# Nanobody variants against a PepSY domain-containing protein

The target is a PepSY domain-containing protein from Betaproteobacteria.

Target sequence: MHTTLRLISALLLLSAAGAATAGPTCTNEPESQWIPEAEMTKRFQALGYKDDVKKLHVSKGKCWEIYGTDKQGRKVEVYFHPITGAIAEENVKN

Starting nanobody, numbered sequentially along the chain: EVQLLESGGGEVQPGGSLRLSCAASGSTIRGEVLSWYRQAPGKQREWVSTILNGDYTLYAESVKGRFTISRDNAKNTLYLQMSSLRAEDTAVYYCARFEPGRAPNMHAEFYWGQGTLVTVKP

Predicted structure:
Amino acid sequence: MHTTLRLISALLLLSAAGAATAGPTCTNEPESQWIPEAEMTKRFQALGYKDDVKKLHVSKGKCWEIYGTDKQGRKVEVYFHPITGAIAEENVKN
Amino acid sequence: EVQLLESGGGEVQPGGSLRLSCAASGSTIRGEVLSWYRQAPGKQREWVSTILNGDYTLYAESVKGRFTISRDNAKNTLYLQMSSLRAEDTAVYYCARFEPGRAPNMHAEFYWGQGTLVTVKP
């Protein structure tokens, strides 16, 4: 009984991990107020990413999520805030 | 405290032109993301145009080549030059300023004007 209780105490730390979420949260505004897909693609290119977008869609956090290629030829996943056009998150993929 | 006041709306014939102004007070518009939106009767407010930091401009497909967004930082004023106006451009036009939320991954805060009516006769 004495030695097994320390392992149970470590499990209590798992409750704090509930704040982590997949992808960023961008907006609750209706899509009619968003910079639309075609303009986000142009924003992506104007920032210097390649003109080879593989996929663009609305993420679970209601961001524009774009898969493409950066200036260095690396595959990227970029989340744009659909109101401001700002990069909310960028992930380099191998 | 940011406040925005639109002006320049009015009644025009198809093919006509108007320039809308949005005077900002409470802080500078220099380097800010500023937008025009419009709302026709019975419809949701829809995006028209955005000017980003560095003065990169974006336009809704329906207004490309006819509308021009610009800013005058010295006058703290955003503009929308509208030309080749059509009946479907009839709406209340709003300027808007967006700032990021206070925490990461929060939506932008909206600062809206009261709107200016543009009527294009059928």

All structures and outcomes here come from computation, and none from experiment.

1. How does Y59R in CDR2 alter the way the binder recognises the target? Predicted recognition is essentially unchanged. Tyrosine and arginine both only graze target E39, which may explain the tolerance, although binder K64 loses its salt bridge to that glutamate. The starting design remains the reference, the best design so far on which each variant is built.

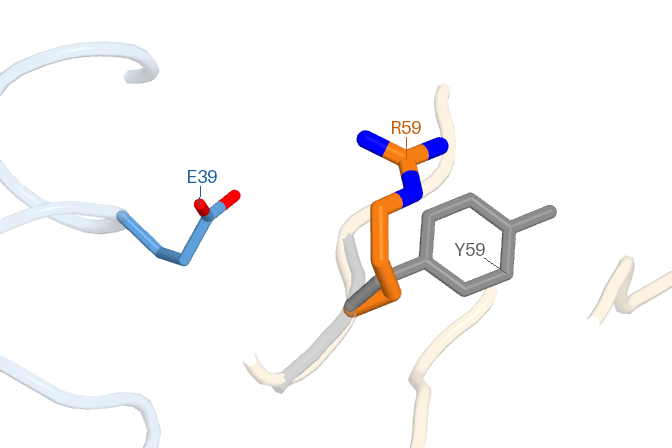
Y59R near target E39, with the old binder laid onto the new pose, the old side chain gray, the new one orange and the target blue. These views use one predicted model apiece and draw its polar contacts as dashes; the description keeps to bonds found in a majority of the models.

2. Where does L52D with H107N belong: stronger binder, weaker binder, or no change? No change is predicted. In CDR2, D52 replaces leucine's packing against target R43 with a salt bridge. In CDR3, N107 gives up histidine's contact with target T27 and only brushes N28 and E29, and the pose shifts. The effects could be small or could cancel. Neither mutation is kept.

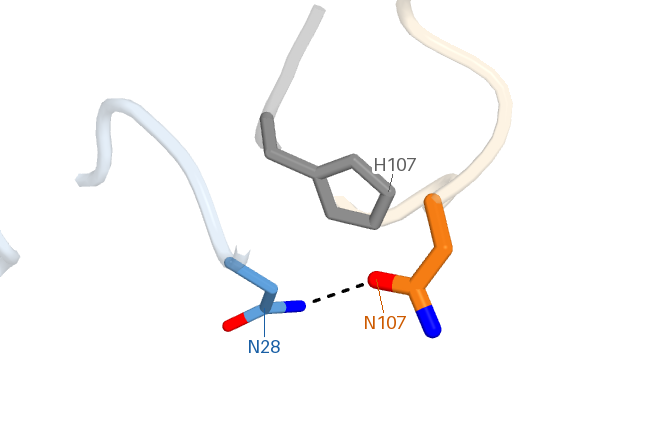
H107N near target N28, with the old binder laid onto the new pose.

3. If Y56F were the only difference from the reference, would binding remain the same? No, it is predicted to increase. Tyrosine in this CDR2 position rests against target A46, while phenylalanine also reaches K42. The pose shifts, target K42 gains a hydrogen bond to the binder's T57 backbone and packing from L58, and it no longer lies near the like charge of binder K64. Removing the hydroxyl may let the loop settle against this helix. Y56F joins the reference.

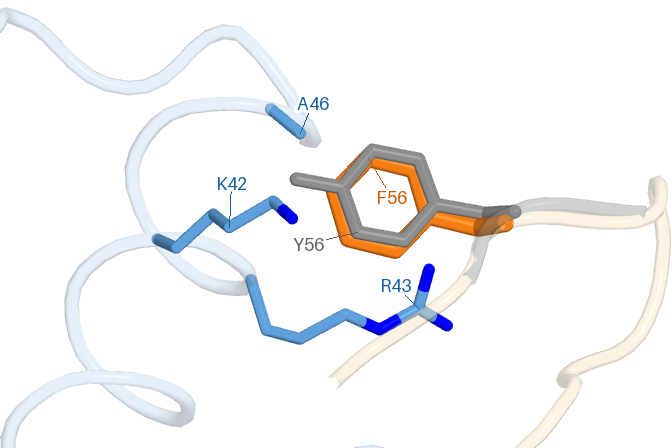
Y56F with target K42, R43 and A46.

4. What's the binding outcome of L58V? A predicted reduction. Leucine in CDR2 spans target I35, E39 and K42, but the shorter valine misses K42. As the pose shifts, binder W47 loses its backbone hydrogen bond with target S32 and its packing against E39, and binder K64 again approaches target K42. Leucine's reach appears to support the surrounding contacts, and L58 stays.

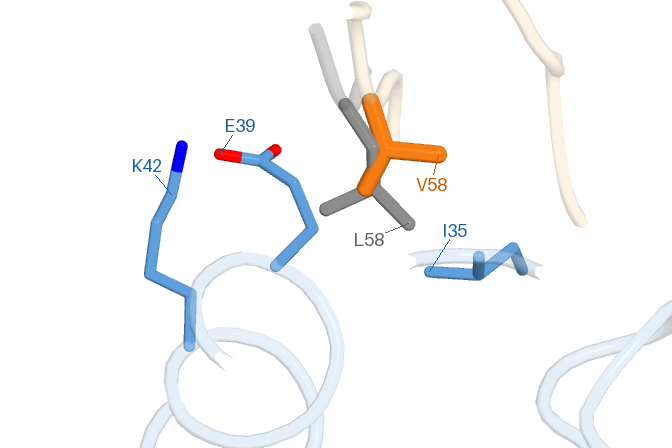
L58V with target I35, E39 and K42.

5. Would the F98I variant be preferred over the reference for engaging the target? Yes, it is predicted to bind better. Phenylalanine in CDR3 touches target H81, I83 and T84, and isoleucine keeps only I83. However, binder M106 gains backbone hydrogen bonds to target T25 and H81 and packs against A88. A smaller hydrophobic residue may give the rest of the loop room to engage. F98I is carried forward.

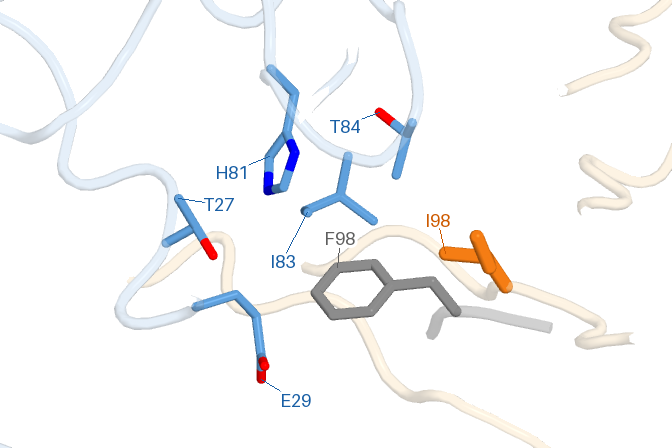
F98I with target T27, E29, H81, I83 and T84.

6. How should the A108T variant be ranked in binding the target? Below the reference, by prediction. Alanine in CDR3 sits against target I83, and threonine adds H81, but binder W47 loses contact with target W34. The branched, polar side chain may fit less comfortably than a methyl group, so an added contact need not be a gain. A108 stays.

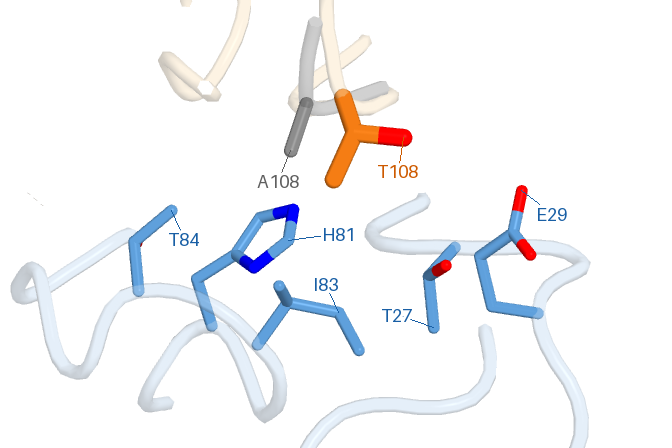
A108T with target T27, E29, H81, I83 and T84.

7. How do F56V and M106S together alter recognition of the target? Predicted recognition worsens greatly. Binder F56 lies across target K42, R43 and A46, whereas valine finds no lasting contact. Serine at 106 hydrogen-bonds to the target's T25 backbone but lacks methionine's links to H81 and A88. Both mutations remove nonpolar reach, and their shares of the loss cannot be separated. The reference stands.

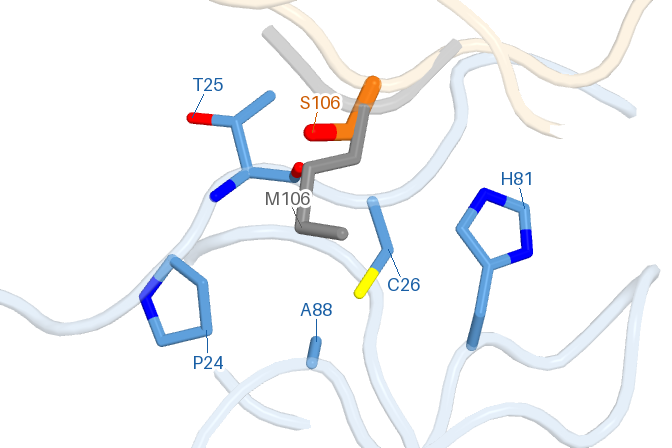
M106S with target P24, T25, C26, H81 and A88.

8. Which bin fits F110H: stronger binder, weaker binder, or no change? A much weaker binder is predicted. Phenylalanine in CDR3 lies against target E29 and I83. Histidine retains only E29, and binder F56 also loses target R43. A smaller, more polar ring is probably a poor partner for the isoleucine's hydrocarbon side chain. F110 is retained.

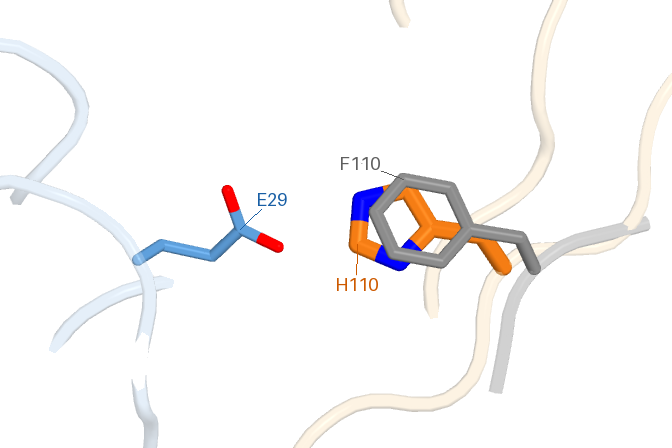
F110H near target E29, with the old binder laid onto the new pose.

9. If T50V were the only difference from the reference, would binding remain the same? Yes, it is expected to stay about the same. Threonine in CDR2 skims target I35, while valine, with a methyl in place of the hydroxyl, packs against it. Binder N53 gains a hydrogen bond to target R43 as binder T57 loses its bond to target K42. These changes may balance, and T50V is not kept.

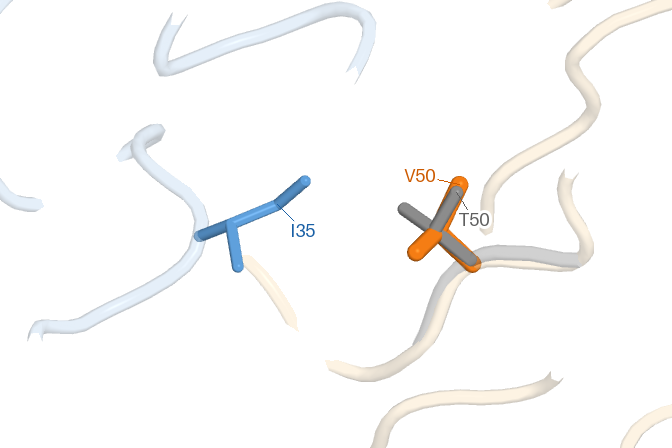
T50V with target I35.

10. What's the binding outcome of F110V? A large predicted reduction. Valine holds neither of phenylalanine's contacts with target E29 and I83, the pose shifts, and binder A108 also comes away from I83. Taken with F110H, this suggests that the position needs both size and nonpolar character. The reference keeps F110.

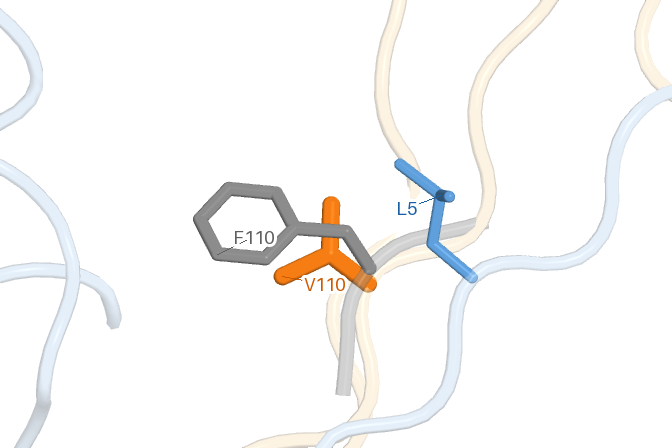
F110V with target L5, the old binder laid onto the new pose.

11. Would the P100L variant be preferred over the reference? Yes, its predicted binding is better. Proline in CDR3 hardly reaches target T84, whereas leucine packs against both H81 and T84, and binder I98 now meets T84 too. Fuller coverage of this target loop appears to outweigh the lost hydrogen bond from binder Y37 to the backbone of target Q33. P100L enters the reference.

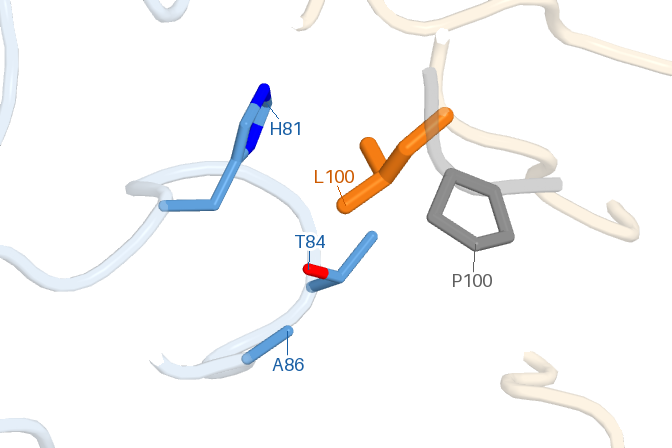
P100L with target H81, T84 and A86.

12. How should the L58W variant rank in binding the target? Far below the reference, by prediction. Leucine fits against target I35, E39 and K42, but the tryptophan variant cannot be placed reliably, so its contacts are unknown. The large indole may simply not fit. With valine also unfavorable, this site seems to suit an intermediate size, and L58 stays.

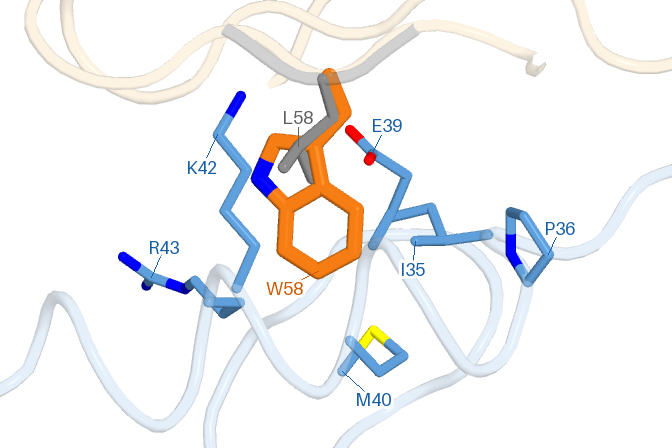
L58W laid onto the earlier design's pose, with target I35, P36, E39, M40, K42 and R43.

13. How do F56E and P104N together alter recognition? Predicted recognition worsens. Glutamate forms a salt bridge with target R43 but gives up phenylalanine's packing across K42, R43 and A46. In CDR3, N104 loses proline's backbone hydrogen bond with target T25. Binder I98 also loses target T84, though binder Y37 regains its bond to target Q33. The new polar contacts apparently do not cover the losses, and neither mutation is kept.

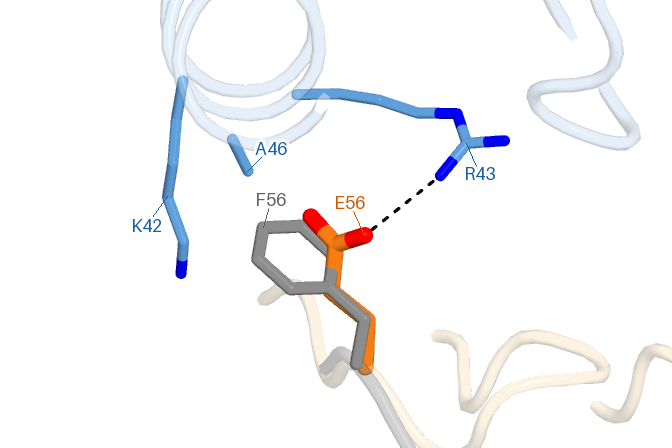
F56E with target K42, R43 and A46.

14. Does Y59H give a stronger binder, a weaker binder, or no change? No change is predicted. In the current reference, binder Y59 hydrogen-bonds to target E39 through its backbone, and histidine does the same. As with arginine earlier, the side chain seems to matter little. The reference is unchanged.

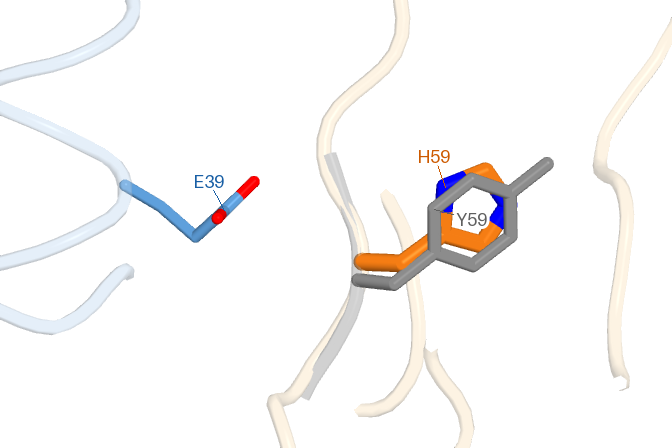
Y59H with target E39.

15. If L52E and I98M were the only differences from the reference, would binding remain the same? No, it is predicted to fall sharply. Glutamate keeps leucine's packing against target R43 and adds a salt bridge, while methionine touches target I83 and T84 just as isoleucine does. Binder Y37 even recovers its bond to target Q33. The contacts do not explain the loss, and the pair is dropped.

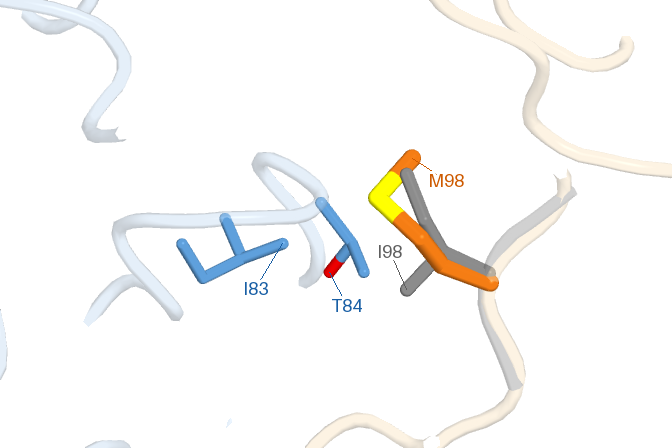
I98M with target I83 and T84, the old binder laid onto the new pose.

16. What's the binding outcome of F56D with M106G? A large predicted reduction. Aspartate only grazes target R43, where phenylalanine covers K42, R43 and A46. Glycine keeps the backbone bond to target H81 but loses T25 and A88. Binder Y59 and P104 lose their backbone bonds to target E39 and T25, although the bond from binder Y37 returns. Lost packing and a more flexible CDR3 could both contribute. The reference stands.

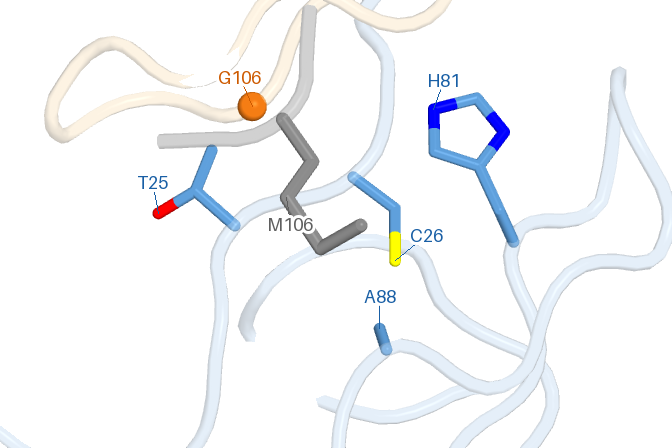
M106G with target T25, C26, H81 and A88.

17. Would a variant carrying T57P and M106L be preferred for engaging the target? No, the reference is predicted to bind better. Proline in CDR2 preserves threonine's backbone bond to target K42. Leucine preserves methionine's contacts with target H81 and A88 but loses the backbone bond with T25, while binder Y37 regains its bond to target Q33. The T25 loss or proline's constraint on the backbone might be responsible. Neither mutation is carried forward.

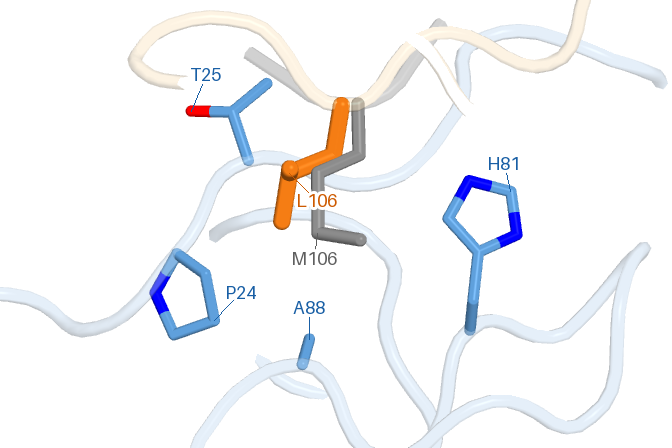
M106L with target P24, T25, H81 and A88, the old binder laid onto the new pose.

18. How should V33H with F56L be ranked in binding the target? Above the reference, by prediction. Histidine in CDR1 rests against target T84 as valine does, and leucine maintains phenylalanine's contacts with target K42, R43 and A46, so that packing needs no aromatic ring. Binder framework residue E46 newly touches target S32. The contacts say little about the gain, and neither mutation can be credited alone. Both join the reference.

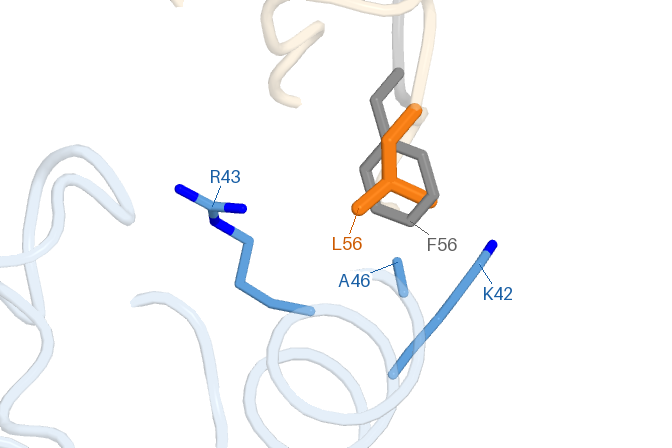
F56L with target K42, R43 and A46.

19. How does P104F alter the way the binder recognises the target? Predicted recognition worsens. The backbone hydrogen bond with target T25 survives, but the ring adds no packing, and binder E46 loses target S32. Proline's rigidity may help shape CDR3, though the local contacts do not establish this. P104 stays.

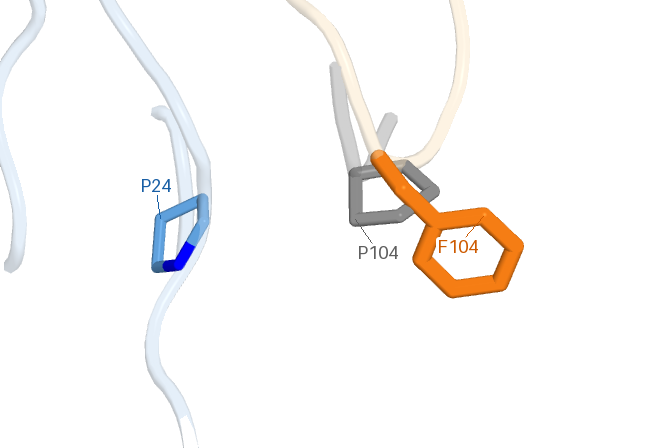
P104F with target P24.

The best design overall is variant 18, which differs from the start by V33H, Y56L, F98I and P100L. It is predicted to bind far better than the start, and its interface is modelled with confidence.

Final sequence: EVQLLESGGGEVQPGGSLRLSCAASGSTIRGEHLSWYRQAPGKQREWVSTILNGDLTLYAESVKGRFTISRDNAKNTLYLQMSSLRAEDTAVYYCARIELGRAPNMHAEFYWGQGTLVTVKP

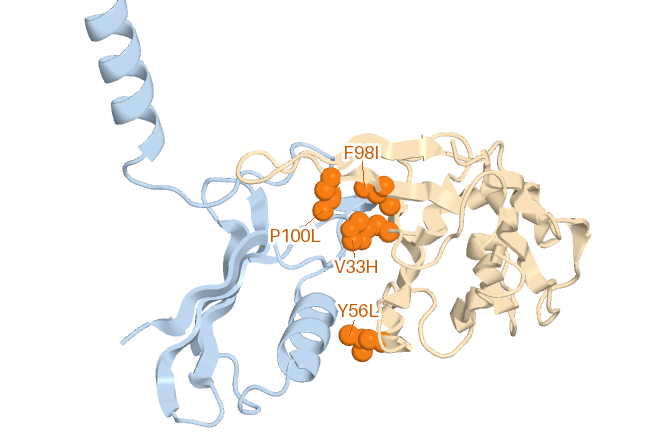
The whole final complex, with the target pale blue, the binder pale orange and the side chains that differ from the start as orange spheres.

What, then, does this target want from a binder? Along the target helix bearing E39, K42, R43 and A46, the predictions favor nonpolar packing from CDR2, plausibly because those charged side chains also offer hydrocarbon stems. That means leucine at binder positions 52 and 58, and leucine or phenylalanine at 56. Binder T57 and Y59 supply backbone hydrogen bonds, with 59 tolerating other side chains. In the framework, W47 lies along target S32 to P36 and K64 pairs with target E39, though neither is varied here.

Around target H81, I83 and T84, the predictions favor hydrophobic CDR3 residues of the appropriate size: isoleucine at 98, leucine at 100, a small alanine at 108 and a large phenylalanine at 110, with H33 of CDR1 alongside. They also favor retaining binder P104 and M106, whose backbones bond to target T25.

The predictions argue against shrinking or greatly enlarging binder L58, and against smaller or more polar replacements for F110. They give no support to adding acids at binder positions 52 or 56 to pair with target R43: no such variant improves predicted binding, although each carries a second mutation that may share the responsibility.